# Designing a minibinder for a TetR family regulator

The target is a TetR family transcriptional regulator from Junduvirus.

Target sequence: MTPVSYTNLNKLLLIRDIQDIAKTYINDDRSCRWIWKNKIADVYHIGYVTFMNYISVPSINAKIDEAIAKRESLNTKFKY

Starting binder: DEEEDEDENDRVIRTLFRRLLAAAERGDEEAFRKAIAALRKAAEGMPPEIRENVELLIAFGEKDFERHANGEFDDDDDDD

This is the structural model for those sequences.
Amino acid sequence: MTPVSYTNLNKLLLIRDIQDIAKTYINDDRSCRWIWKNKIADVYHIGYVTFMNYISVPSINAKIDEAIAKRESLNTKFKY
Amino acid sequence: DEEEDEDENDRVIRTLFRRLLAAAERGDEEAFRKAIAALRKAAEGMPPEIRENVELLIAFGEKDFERHANGEFDDDDDDD
Repeated sequence: MTPVSYTNLNKLLLIRDIQDIAKTYINDDRSCRWIWKNKIADVYHIGYVTFMNYISVPSINAKIDEAIAKRESLNTKFKY
Repeated sequence: DEEEDEDENDRVIRTLFRRLLAAAERGDEEAFRKAIAALRKAAEGMPPEIRENVELLIAFGEKDFERHANGEFDDDDDDD
């Protein structure tokens, strides 16, 4: 229901974890569907379409860095 | 409540990746190659980090296409 959101740092870290797993198994000559069924679905409890959306997110590291900088900006404001 | 800034690039890449995987699943080489070309074309105007992710997505699609085109298949239900 809710669109894929890239603003929650915890969500972005989850997406990167899933991308890293998928990247690992591409060297193991496994299909995208196989990776989801055998390595992702039971661990993260997500459907195939959600998995496909997550691995399609571009610039995940840049998005994480942006979210960290935003969080730090807010924290710095209050620390002073 | 308010949608976060969903990058238009994110949406374009997600849409094209879904088409890429659908073509791979049915073994449609012409549609598959067109989807790769579209992904690469769309990425030309995007930051280098996005282009790197696009190449990863293409690698996933190529694995799916190779296994389905060669007659290999998982015991998965079709998503049609």

Every structure and outcome here is computed, and none is measured.

## Candidate 1

Q: The starting binder, our first parent, has no reliable docked position and so no dependable contacts. What do I50→Q, K63→Y and D64→M do in its third helix?

A: The candidate comes out behind in the prediction. Its placement is also uncertain, so contacts cannot explain why.

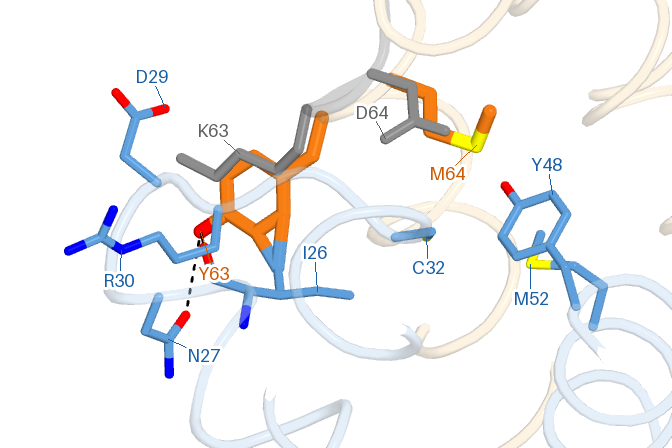
Binder D64→M and K63→Y near target I26, D29 and C32, with old side chains gray, new ones orange and target residues blue. In every panel, a dashed line is a polar contact in that particular model; the text follows the consensus of the predictions, so the two can differ.

## Candidate 2

Q: What about R14→P and F17→M in the binder's first helix?

A: A predicted loss, again without a settled position. Proline may disrupt the helix, but its effect is not isolated.

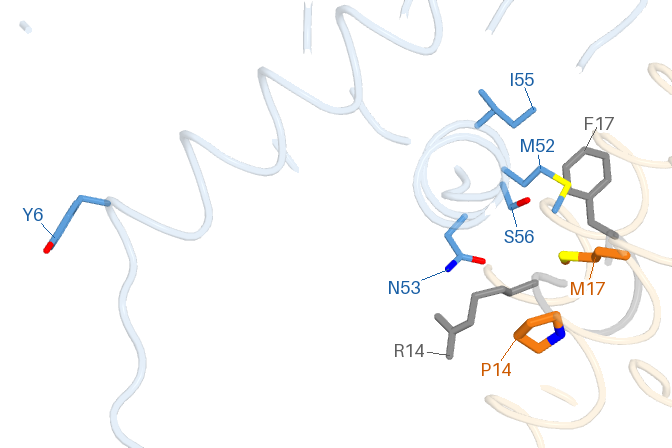
Binder F17→M and R14→P near target M52, N53 and S56.

## Candidate 3

Q: Does E49→H, removing a negative charge from the third helix, matter?

A: The prediction hardly moves, and the docking remains unresolved.

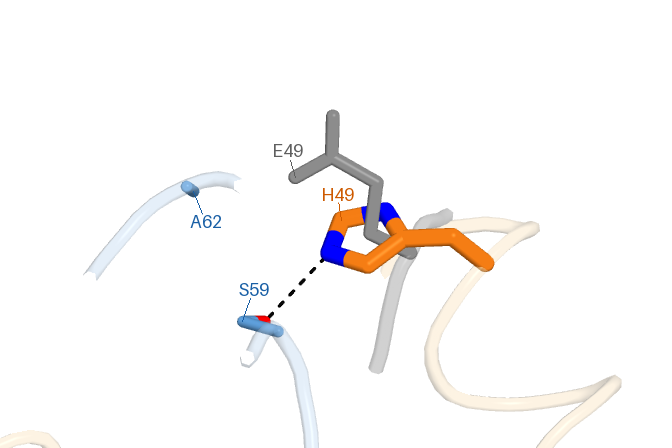
Binder E49→H near target S59 and A62.

## Candidate 4

Q: What happens when K63→R exchanges one positive side chain for another?

A: The candidate draws level with the parent, which stays. R63 forms a salt bridge with target D29, without an overall advantage.

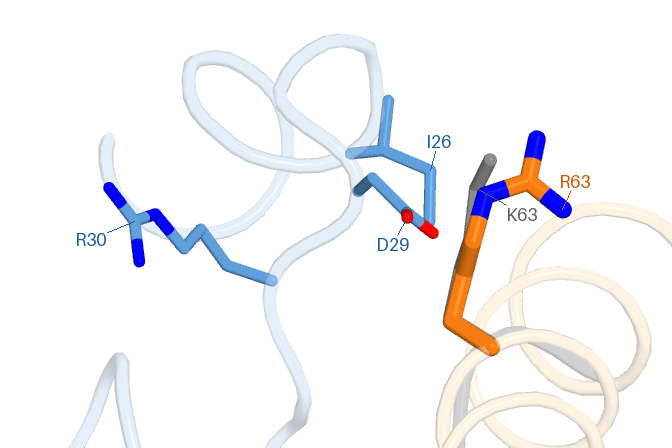
Binder K63→R near target I26, D29 and R30.

## Candidate 5

Q: And E49→R with K63→V?

A: No appreciable change is predicted, and no clear binding position emerges.

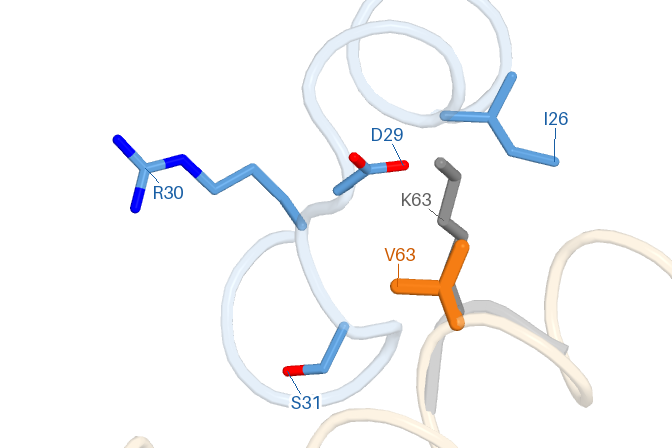
Binder K63→V near target I26, D29 and S31.

## Candidate 6

Q: How do L21→M in the first helix, F60→Y in the third and D78→L in the tail fare?

A: They bring a large predicted gain, and this becomes the parent. Binder M21 rests against target C32 and M52. Y60 lies against target A22, I26 and C32 and hydrogen-bonds to the backbone of A22 and K23, while L78 finds no lasting contact. Flexible methionine and a hydroxyl-bearing ring plausibly suit this greasy patch with exposed backbone, though no mutation earns individual credit.

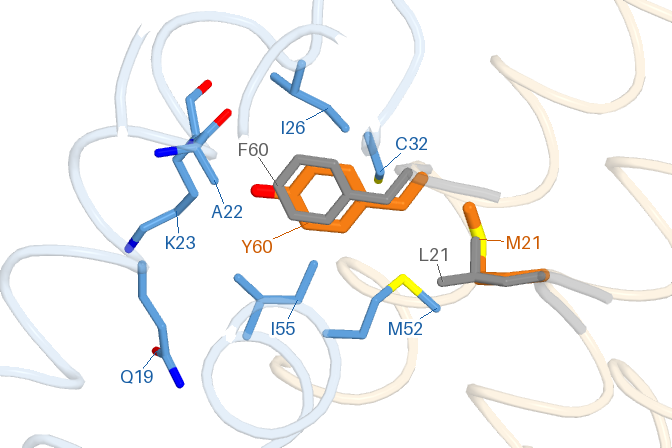
Binder F60→Y and L21→M near target A22, K23, I26, C32 and M52.

## Candidate 7

Q: Binder R14 touches target N53, F17 covers M52, I55 and S56, and binder E72 sits near the like-charged target D29. What follows from R14→I, F17→L and E72→G?

A: The candidate falls far behind in the prediction, and its docking becomes uncertain. Smaller side chains and a helix-loosening glycine may outweigh any relief from repulsion.

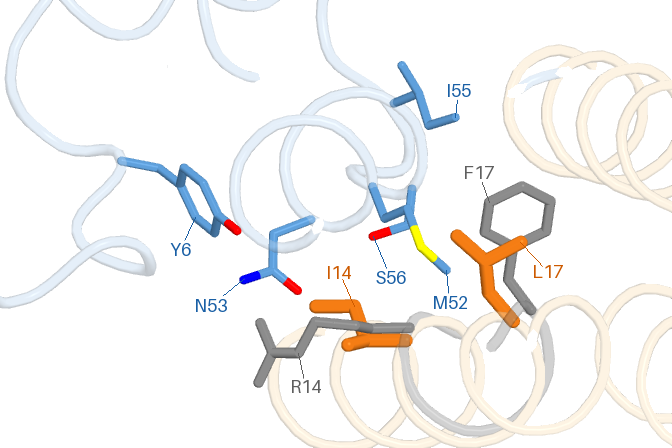
Binder F17→L and R14→I near target M52, N53, I55 and S56.

## Candidate 8

Q: Binder K63 touches target I26 and hydrogen-bonds to the backbone of D28 and R30. What does K63→D do?

A: It is expected to reduce affinity sharply, and no reliable placement survives. Aspartate cannot donate those hydrogen bonds, and target D28 and D29 probably repel it.

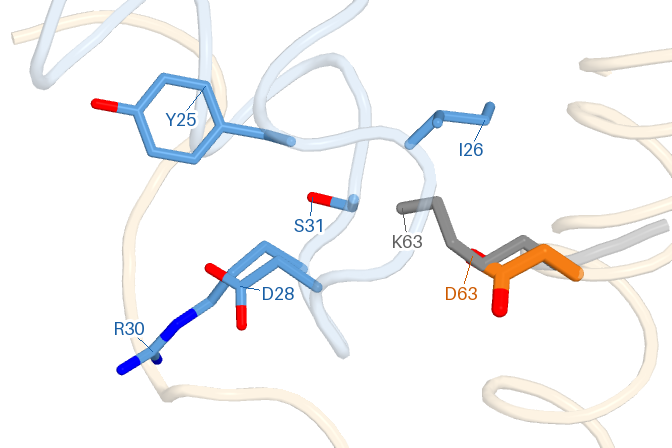
Binder K63→D, laid onto the parent's pose, near target I26, D28 and R30.

## Candidate 9

Q: Binder N53 leans on target P58, and K63 holds the loop around target D28. What comes of N53→H with K63→R?

A: The pair comes out ahead in the prediction and is carried forward. H53 hydrogen-bonds to the backbone of target I55, S56 and V57 and lies against V57 and P58. R63 bonds to the backbone of target I26 and touches I26 and D29, while binder L57 gains contact with target I55. Histidine's polar ring may be the main contributor, but K63→R was neutral alone only in a different parent.

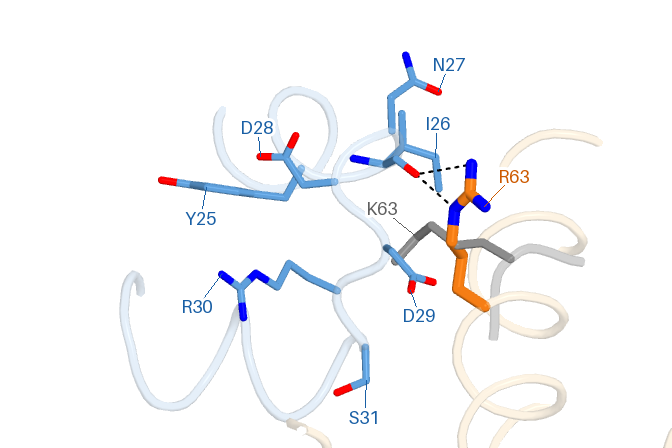
Binder K63→R near target I26, D28, D29 and R30.

## Candidate 10

Q: Binder E2 has no persistent partner, while I13 meets target S56 and P58. How do E2→R and I13→V compare?

A: The prediction is essentially unchanged. R2 stays free, V13 only grazes target S56, and binder R63 loses its packing against target I26. Some trimming here seems tolerable.

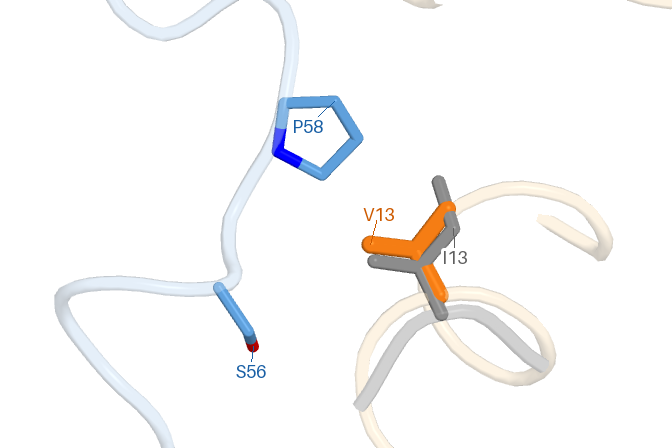
Binder I13→V near target S56 and P58.

## Candidate 11

Q: Binder F17 and L57 both contact target I55 and S56, and F17 also reaches M52. What about F17→A and L57→F, with E2→Q at the free end?

A: A large predicted loss, with no dependable docking. Alanine may leave a hollow that a bulkier residue at 57 cannot fill.

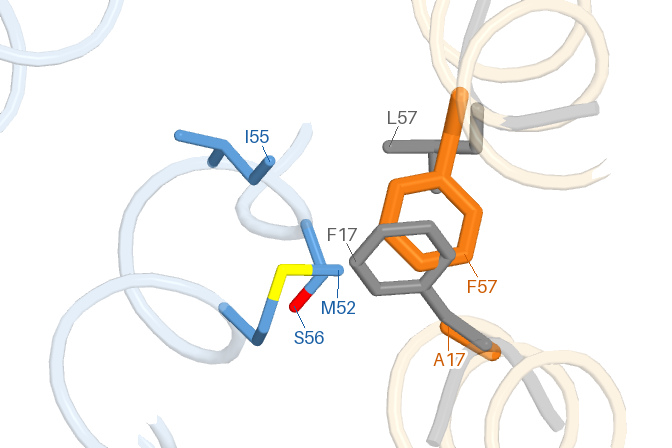
Binder L57→F and F17→A near target M52, I55 and S56.

## Candidate 12

Q: Binder E49 brushes target S59, and D64 touches S31 and hydrogen-bonds to the C32 backbone. What happens with E49→H and D64→Q, plus F17→N opposite target M52, I55 and S56?

A: The set is expected to reduce affinity. N17 keeps only target S56, and Q64 loses the backbone bond, merely skimming S31, C32 and R33. Those losses probably outweigh the new hydrogen bond from H49 to target S59 and binder L56's contact with target I26.

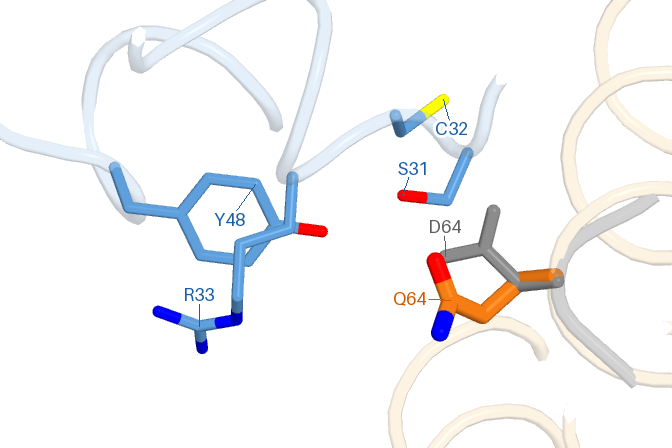
Binder D64→Q near target S31, C32 and R33.

## Candidate 13

Q: What if E49→H, beside target S59, is paired with D77→Y, a tail position without a regular partner?

A: The prediction is a tie. H49 again hydrogen-bonds to target S59, and Y77 stays unengaged. That bond apparently adds little.

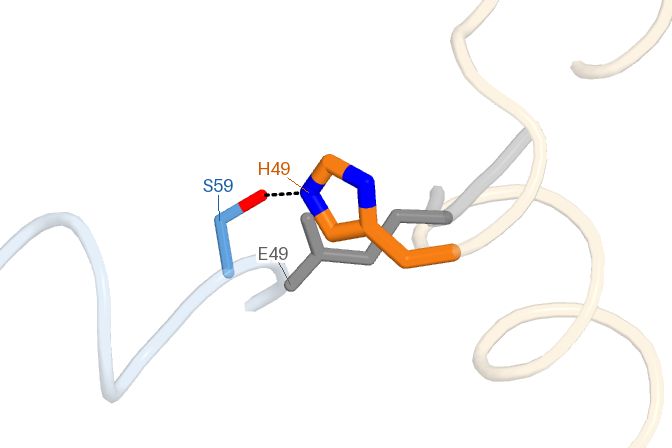
Binder E49→H near target S59.

## Candidate 14

Q: Binder R14 meets target N53, Y60 spans A22, K23, I26, C32 and I55, and L78 grazes R30. What do R14→F, Y60→P and L78→T do?

A: The candidate comes out far behind in the prediction and cannot be placed reliably. Proline is the likeliest cause, since it removes the ring and its hydroxyl and can kink the helix, but it is not tested alone.

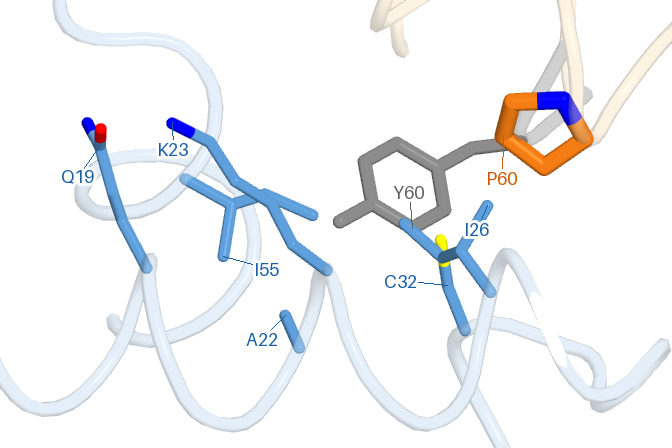
Binder Y60→P near target A22, I26, C32 and I55.

## Candidate 15

Q: Binder I50 touches target P58, R67 makes a salt bridge and a backbone hydrogen bond with D29, and D76 skims S31, R33, W34 and K37. How do I50→V, R67→E and D76→E fare?

A: Predicted affinity holds about steady. V50 keeps target P58, E67 hydrogen-bonds to target S31 instead, and E76 drifts free. Binder E25 gains a hydrogen bond to target Y48. The D29 salt bridge seems replaceable.

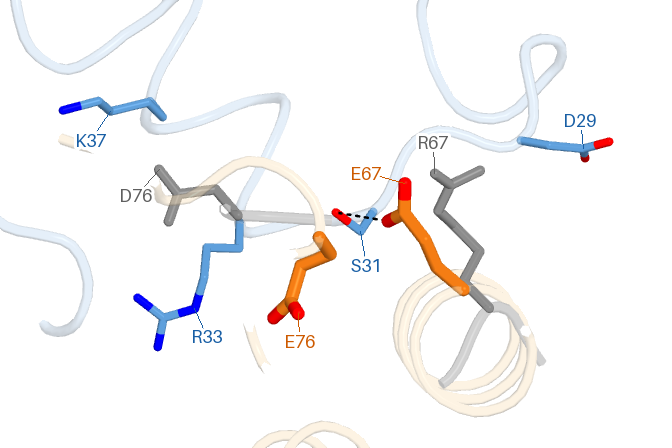
Binder R67→E and D76→E near target D29, S31, R33 and K37.

## Candidate 16

Q: What does D64→I alone do, where the binder touches target S31 and bonds to the C32 backbone?

A: It gives a predicted loss. I64 still touches S31 but cannot make the hydrogen bond, which probably explains the drop. New contacts from binder E25 to target Y48, and from binder D75 to target S31 and W34, do not compensate.

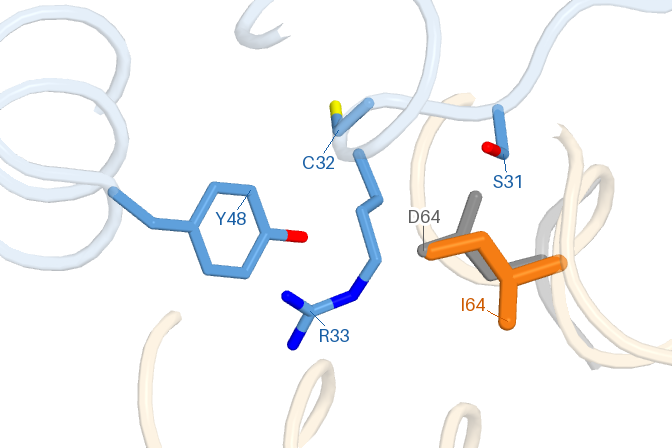
Binder D64→I near target S31, C32 and R33.

## Candidate 17

Q: Binder R67 pairs with target D29 through charge and a backbone hydrogen bond. What is the effect of R67→L?

A: It is expected to enhance affinity, and this becomes the parent. L67 lies along target D29, R30 and S31. Binder R63 trades its packing against target I26 for contact and a backbone bond with R30, while binder L56 picks up I26. A close fit along the loop may be worth more than a salt bridge that competes with water.

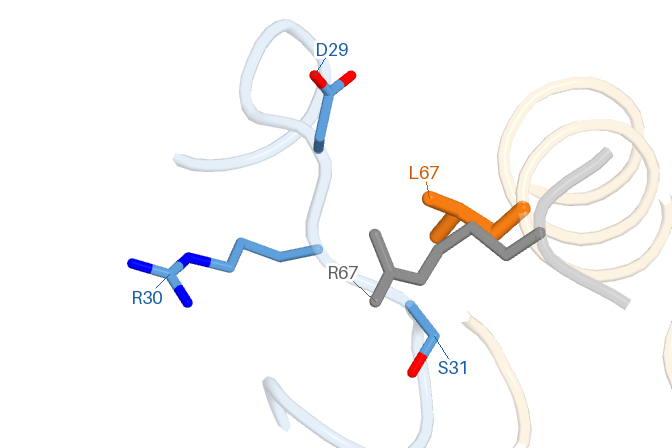
Binder R67→L near target D29, R30 and S31.

## Candidate 18

Q: Binder V12 has no consistent contact, R14 rests on target N53, and I50 on P58. What about V12→I, R14→V and I50→T?

A: The trio comes out behind in the prediction. I12 remains free, V14 only brushes target N53 and S56, and T50 exchanges P58 for a hydrogen bond to target S59. Reduced packing is a plausible cause.

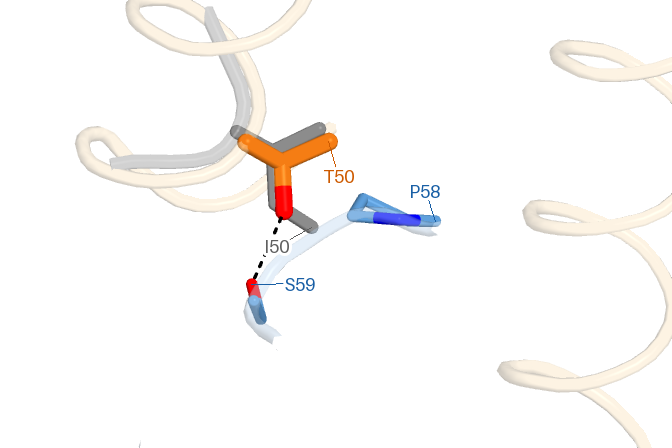
Binder I50→T near target P58 and S59.

## Candidate 19

Q: What does R14→V do by itself, opposite target N53?

A: A predicted loss. V14 still reaches N53, but binder I13 loses target S56. Binder E6 approaches the like-charged target E66, while binder D76 gains a salt bridge with target K37. Arginine's length or charge may help seat the helix, though the contacts leave this unsettled.

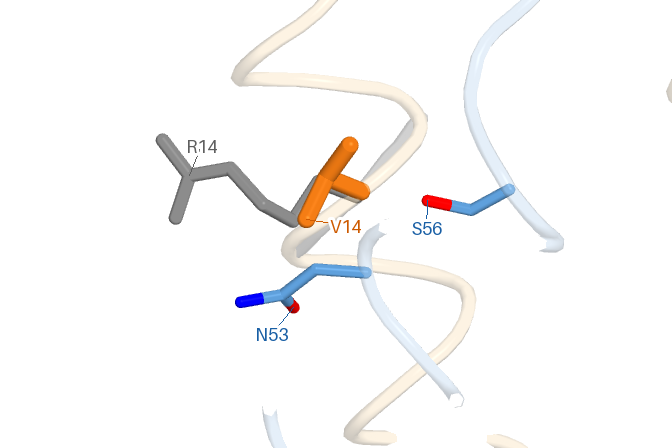
Binder R14→V near target N53 and S56.

## What the target wants

The best design is candidate 17, carrying L21→M, N53→H, F60→Y, K63→R, R67→L and D78→L. It comes out far ahead of the start in the prediction, with a confidently modelled interface.

Final binder: DEEEDEDENDRVIRTLFRRLMAAAERGDEEAFRKAIAALRKAAEGMPPEIREHVELLIAYGERDFELHANGEFDDDDLDD

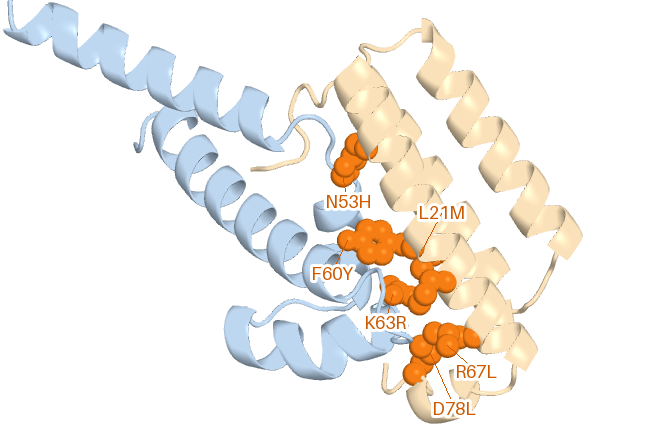
The final complex, with the target pale blue, the binder pale orange and side chains that differ from the start as orange spheres.

The predictions favor a hydrophobic center, with binder F17, M21, L57 and Y60 covering target A22, I26, C32, M52 and I55. Around it, they favor side chains that hydrogen-bond to target backbone: H53 at I55 through V57, Y60 at K23, R63 at Y25 and R30, and D64 at C32. Several of these preferences rest on combined mutations.

Single mutations support keeping arginine at binder position 14, a positive hydrogen-bond donor at 63, aspartate at 64 and leucine at 67. At the edges, binder I13 and I50 meet target P58, while binder D10 and E25 form salt bridges with target K63 and R33. Changes at binder positions 2, 49 and 77 show no predicted benefit.

The predictions argue against a negative charge at 63, valine at 14 and isoleucine at 64. Less directly, they also argue against shrinking F17 or putting proline into either contact helix.